Substitutions in a nanobody directed at a DUF1376 domain-containing protein

The target was a DUF1376 domain-containing protein from Hymenobacter elongatus.

Target sequence: MHRLPPARPVRAHGCRSLHPHSLLGMKASVFLFHTGDFLSSPDVQPMEAHEVGAYCLLLFNSWQSDRPGYLTADANRLRRTARLSADQWADSRELLLGKFPLAAEEPSLRCSPRLVQEVK

Starting nanobody, numbered sequentially along the chain: QVQLVESGGGLVQPGGSLRLSCAASGFYIQLRIMGWFRQDPGKEREFVAALFPSDGSAAYADSVKGRFTISRDNAKNTLYLQMNNPKPEDTAVYYCARLIYRSDTPTPSNVKYWGQGTQVTVSS

All structures and binding changes described here were predicted by computation, and none was observed experimentally.

R32G with Y101I yielded a binder predicted to grip the target far less firmly than its parent, the starting design. Arg32, in the binder's CDR1, had formed a salt bridge with target Glu51 and a hydrogen bond to the backbone of Pro46. Tyr101, in CDR3, had packed against target Ala90 and Arg93 and made a main-chain hydrogen bond with Ala90. Glycine can supply neither the charge nor the reach of arginine, but the mutant could not be placed reliably, and either substitution might have been responsible.

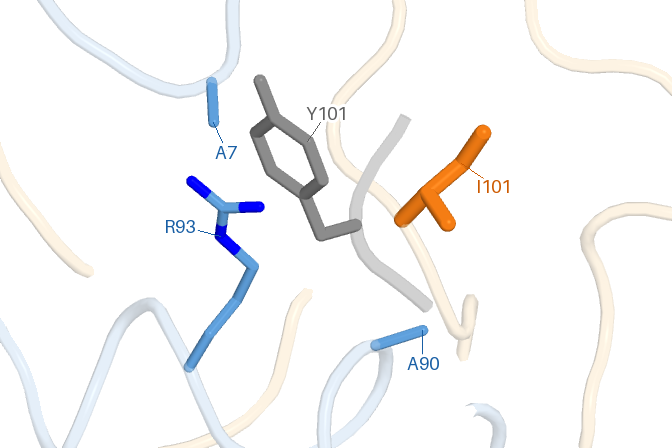
Y101I overlaid on the parent's pose, with the old side chain in gray, the new one in orange, and target Ala7, Ala90 and Arg93 in blue. These views use one predicted model apiece and draw its polar contacts as dashes; the text counts only contacts that most of the models share.

The sequence containing Y28T and P106K was predicted to bind much more loosely than the parent. Tyr28, in CDR1, had rested against target Pro46, whereas Pro106, in CDR3, had no lasting contact. Aromatic rings stack well on proline, and threonine offers much less surface. Loss of that packing was a plausible cause, although the mutant's position was uncertain and the lysine could also have contributed.

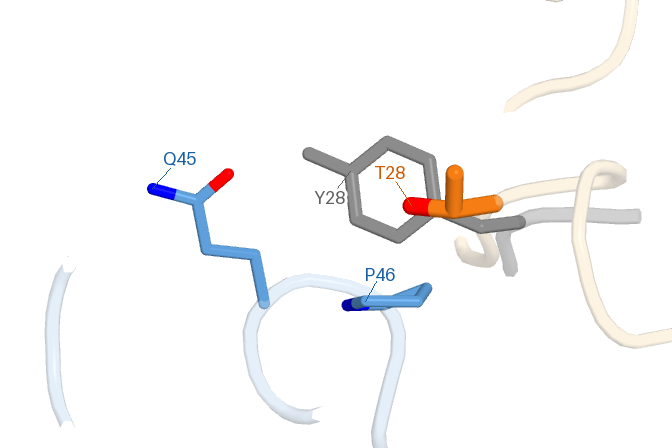
Y28T beside target Gln45 and Pro46.

When the binder took on I100M and P106F, the predicted result was an improvement in binding. Met100, in CDR3, packed against Ala90 and Asp91 of a target helix, as isoleucine had. Phe106 reached Pro5 and Pro6 in the target's N-terminal loop, giving these nonpolar rings an aromatic partner. The binder also shifted: its Phe52 met target Arg8, and its Arg102 gained a salt bridge with Asp87 and packing on Ala90. The gain could not be assigned to either substitution alone, and this mutant became the parent.

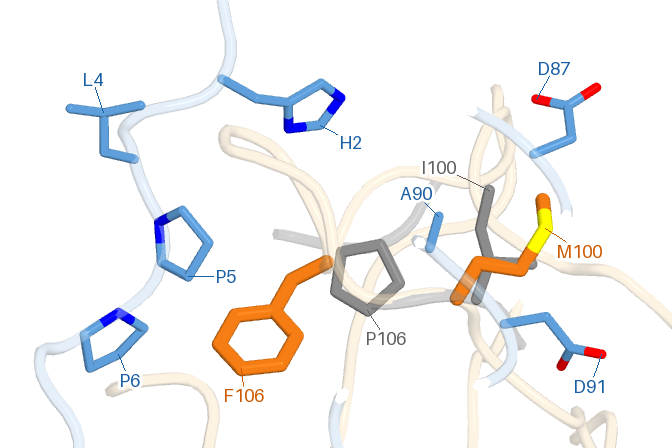
I100M and P106F with target Pro5, Pro6, Asp87, Ala90 and Asp91.

Predicted binding under R32Y and R98Y was severely impaired. In the parent, Arg32 formed a salt bridge with target Glu51, and Arg98, in CDR3, formed one with target Asp91. No dependable complex emerged for the mutant. Tyrosine is large and can donate a hydrogen bond, but it has no positive charge, so the pair probably left this acidic surface without its complement.

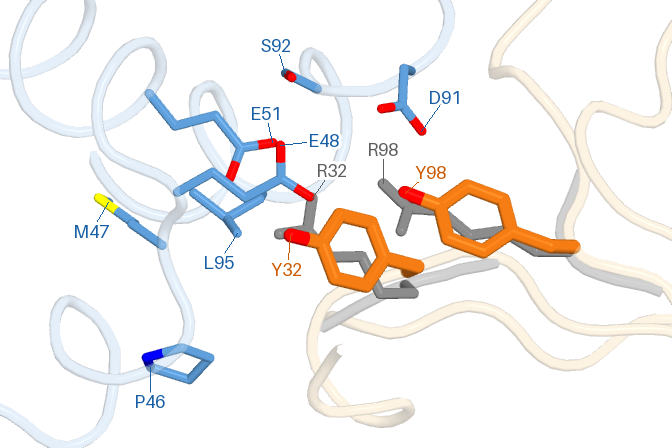
R32Y and R98Y overlaid on the parent's pose near target Glu48, Glu51 and Asp91.

L31R with F106A yielded a binder expected to hold the target far less firmly. Leu31, in CDR1, had packed among target Asp43, Pro46 and Leu95, and Phe106 against Pro5 and Pro6. Arginine may have brought charge into a largely nonpolar contact, while alanine removed the aromatic ring. With no trustworthy model of the bound mutant, both explanations remained tentative.

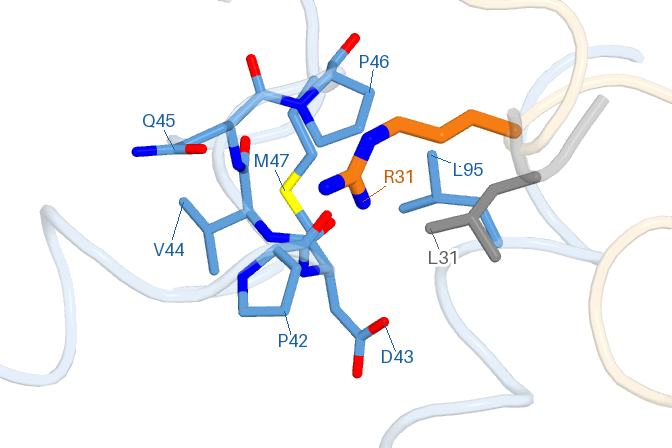
L31R overlaid on the parent's pose near target Asp43, Pro46 and Leu95.

The sequence containing Y101A alone bound more loosely than the parent in the prediction. Ala101 kept the hydrogen bond to target Ala90, which requires only main-chain atoms, and still touched Arg93. However, the neighboring binder residue Arg102 lost its packing on Ala90. The tyrosine side chain may therefore have helped to position this stretch of CDR3, besides offering Arg93 a broader surface.

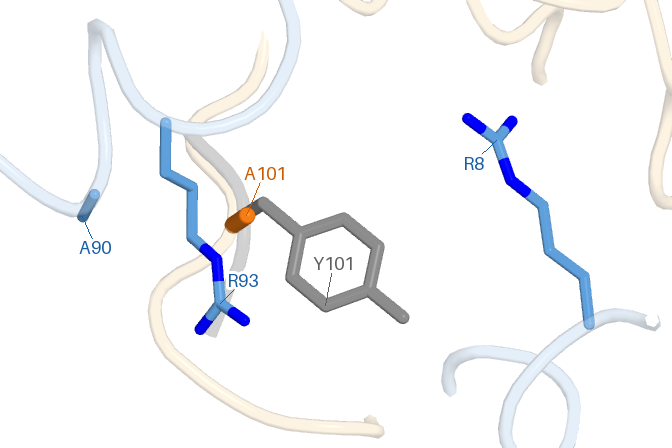
Y101A with target Arg8, Ala90 and Arg93.

When T105Y and F106E were introduced together, the computed result was a large loss of binding. Thr105, in CDR3, had no steady partner, while Phe106 had lain against target Pro5 and Pro6. A carboxylate is a poor match for proline rings, and the bulkier tyrosine might also have disturbed the loop. The mutant's placement was too uncertain to distinguish these possibilities.

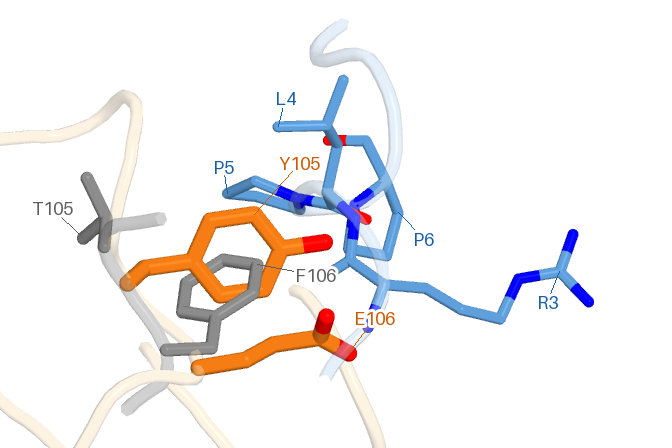
T105Y and F106E overlaid on the parent's pose near target Arg3, Leu4, Pro5 and Pro6.

Predicted binding under S54G was essentially preserved. Ser54, in CDR2, had hydrogen-bonded to target Arg8 and Glu94, whereas glycine made no persistent contact. These bonds apparently added little, as can happen when water serves equally well as a partner. The parent was retained, with its serine.

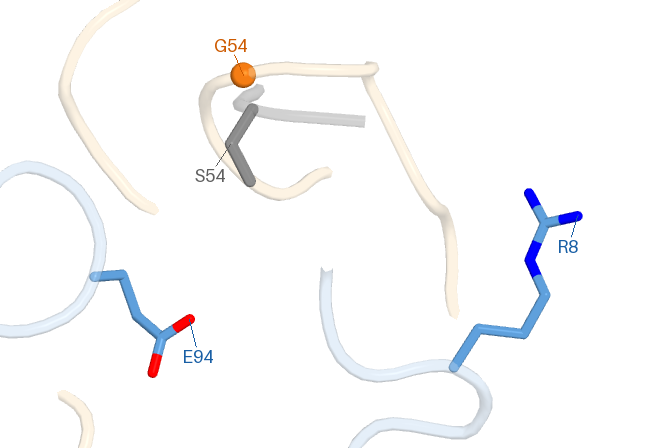
S54G with target Arg8 and Glu94.

F52L with Y101F yielded a binder with a much weaker predicted grip. Phe52, in CDR2, had packed against target Arg8 and Glu94, but leucine made no stable contact. Phe101 kept the main-chain bond to target Ala90 and the packing on Arg93, yet the binder shifted and its Arg102 no longer packed on Ala90. A flat ring at position 52 probably suited the long side chains of arginine and glutamate, although loss of the Tyr101 hydroxyl could also have mattered.

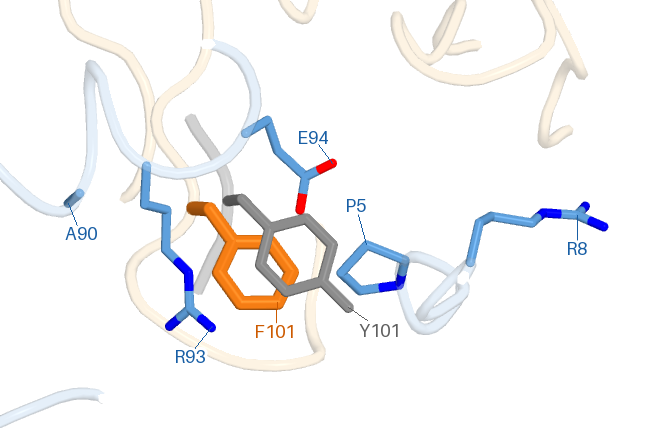
Y101F with target Arg8, Ala90, Arg93 and Glu94.

The sequence containing L31M was predicted to bind more tightly. Methionine kept the packing on target Pro46 and Leu95 and gave up leucine's contact with Asp43. Elsewhere, binder Arg32 gained a hydrogen bond to the backbone of target Asp91, and binder Ser57 gained one to Arg8. The flexible, unbranched side chain may have let the binder settle more closely while maintaining the nonpolar contact. This mutant became the parent.

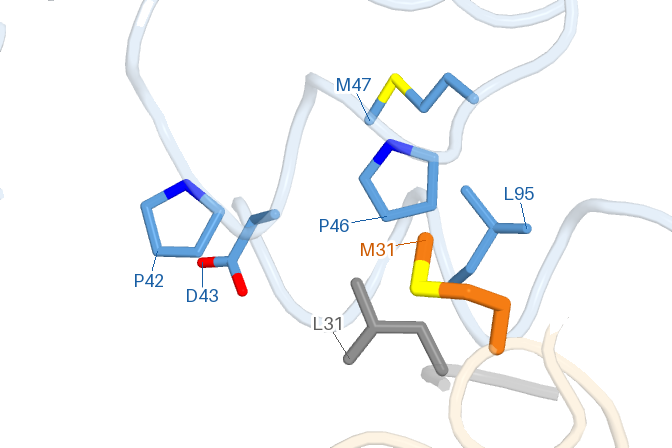
L31M with target Asp43, Pro46 and Leu95.

When the binder took on F106W and K112H, the modelled result was a large loss of binding. Phe106 had touched target Pro5, and Lys112, in CDR3, had both packed against target Asp91 and formed a salt bridge with it. Histidine is shorter than lysine and mostly uncharged at neutral pH, so it was unlikely to preserve that pairing. Tryptophan might also have been too bulky, but no reliable complex was available to show this.

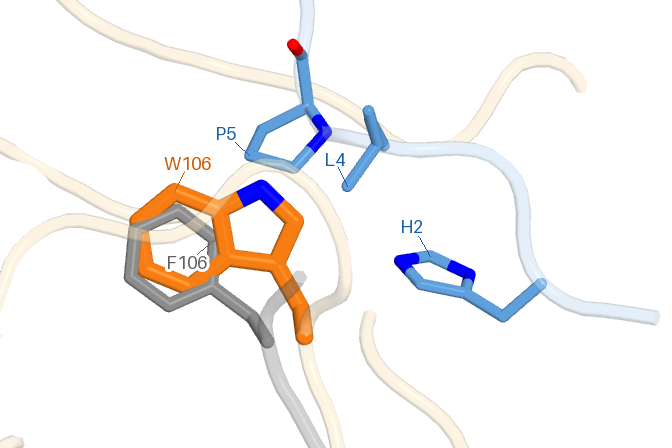
F106W overlaid on the parent's pose near target His2, Leu4 and Pro5.

Predicted binding under M31V and F106K was strongly impaired. Val31 still packed on target Pro46 and Leu95, but Lys106 lost phenylalanine's contact with Pro5. The binder moved, and its Phe52 separated from target Arg8 and Glu94. Lysine may have been unfavorable near the target's arginine-rich N-terminal loop, or the shorter, branched valine may have changed how CDR1 was seated.

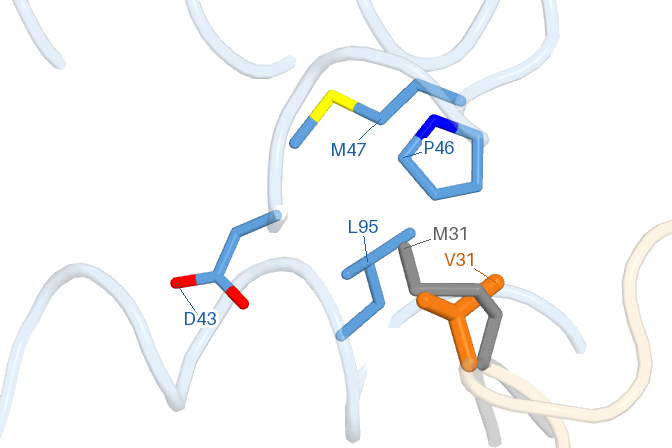
M31V with target Asp43, Pro46, Met47 and Leu95.

Y28S with R32E yielded a binder predicted to grip far less firmly. Tyr28 had packed on target Pro46, while Arg32 in this parent formed salt bridges with Glu48 and Glu51 and a hydrogen bond to the Asp91 backbone. The mutant found no convincing bound position. Glutamate would be expected to repel this acidic cluster, and serine's small size probably compounded the damage.

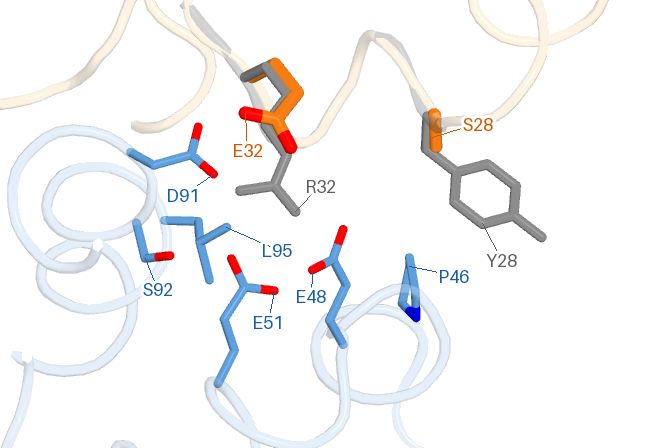
R32E and Y28S overlaid on the parent's pose near target Pro46, Glu48, Glu51 and Asp91.

The sequence containing F52Y and N110D was computed to bind more tightly. Tyr52 packed against target Arg8 and Glu94 as phenylalanine had, now with a hydroxyl suited to those polar surroundings. Position 110, in CDR3, had no steady target contact before or after, and binder Phe106 lost its contact with target Pro5. The contacts thus did not explain the gain or reveal which substitution produced it. This mutant became the parent.

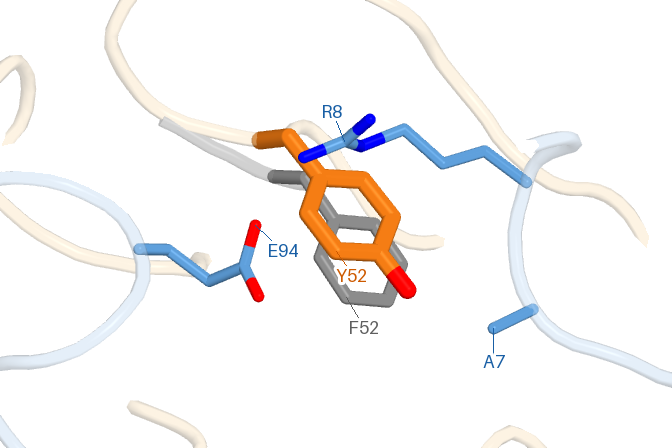
F52Y with target Ala7, Arg8 and Glu94.

When R32S was introduced alone, the predicted result was a large loss of binding, with no well-defined complex. Arg32 had made salt bridges with target Glu48, Glu51 and Asp91, as well as a hydrogen bond to the Asp91 backbone. Serine is too short to span these groups and cannot offset their charge. This mutant isolated the importance of Arg32, consistent with the earlier pairs that placed glycine, tyrosine or glutamate there.

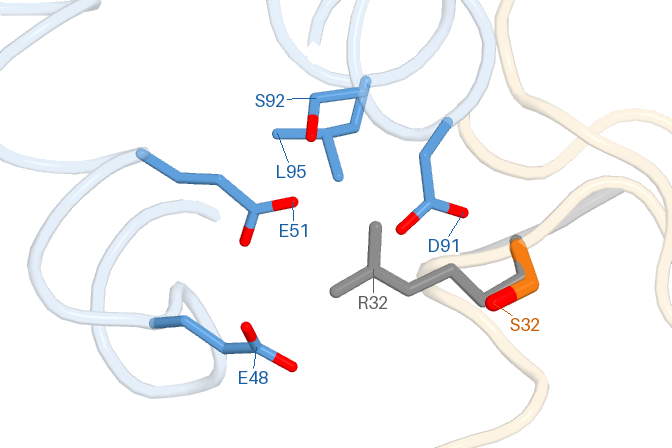
R32S overlaid on the parent's pose near target Glu48, Glu51 and Asp91.

Predicted binding under S54E and Y101V was greatly impaired. Ser54 had hydrogen-bonded to the backbone of target Glu94, and Tyr101 had engaged Ala90 and Arg93. Since glycine had been tolerated at position 54 in an earlier parent, any harm there more likely came from added bulk or negative charge beside Glu94 than from the missing serine. Valine also removed the ring at position 101. The mutant could not be positioned with confidence, and the two effects were not separated.

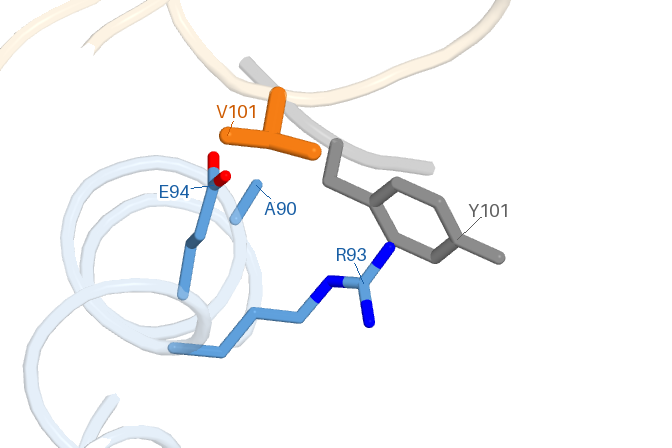
Y101V with target Ala90, Arg93 and Glu94.

The best design overall carried L31M, F52Y, I100M, P106F and N110D. It had a confidently modelled interface and was predicted to bind far better than the starting nanobody.

Final sequence: QVQLVESGGGLVQPGGSLRLSCAASGFYIQMRIMGWFRQDPGKEREFVAALYPSDGSAAYADSVKGRFTISRDNAKNTLYLQMNNPKPEDTAVYYCARLMYRSDTFTPSDVKYWGQGTQVTVSS

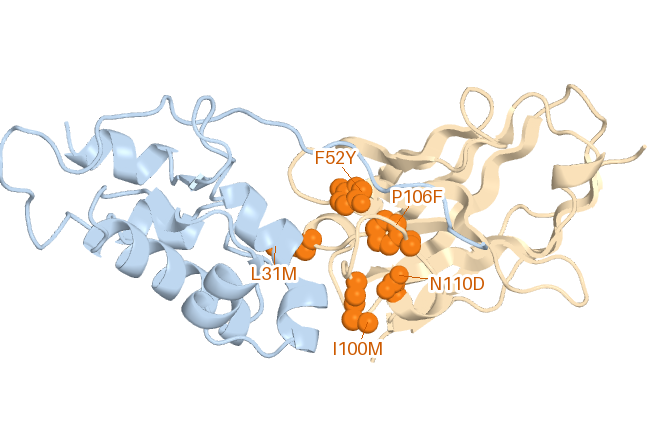
The final complex, with the target in pale blue, the binder in pale orange, and side chains that differ from the start as orange spheres.

The predictions favored, above all, long, positively charged side chains facing the target's acidic surface. Binder Arg32, against Glu48, Glu51 and Asp91, had the clearest support. Arg98 and Lys112 also paired with Asp91, though each was replaced only alongside another substitution, and Arg102 paired with Asp87.

Around these charges, the models favored flexible nonpolar packing and aromatic rings. Binder Met31 suited target Pro46 and Leu95, and Met100 lay against Ala90 and Asp91. Tyr28 covered target Pro46, Tyr52 met Arg8 and Glu94, and Tyr101 packed on Arg93 while its backbone bonded to Ala90. Target Arg8 was also held by binder Asp55 and Ser57, whereas the Ser54 side chain appeared dispensable. Phe106 was worth keeping provisionally: every mutant that replaced it fared badly, but each carried a second substitution, and the ring had no steady contact in the final complex.

The change most clearly disfavored was removal of Arg32, followed by trimming of Tyr101. On weaker evidence from paired substitutions, the predictions also argued against neutralizing positions 98 and 112, removing the rings at 28 and 52, and placing charged side chains at 31, 54 or 106.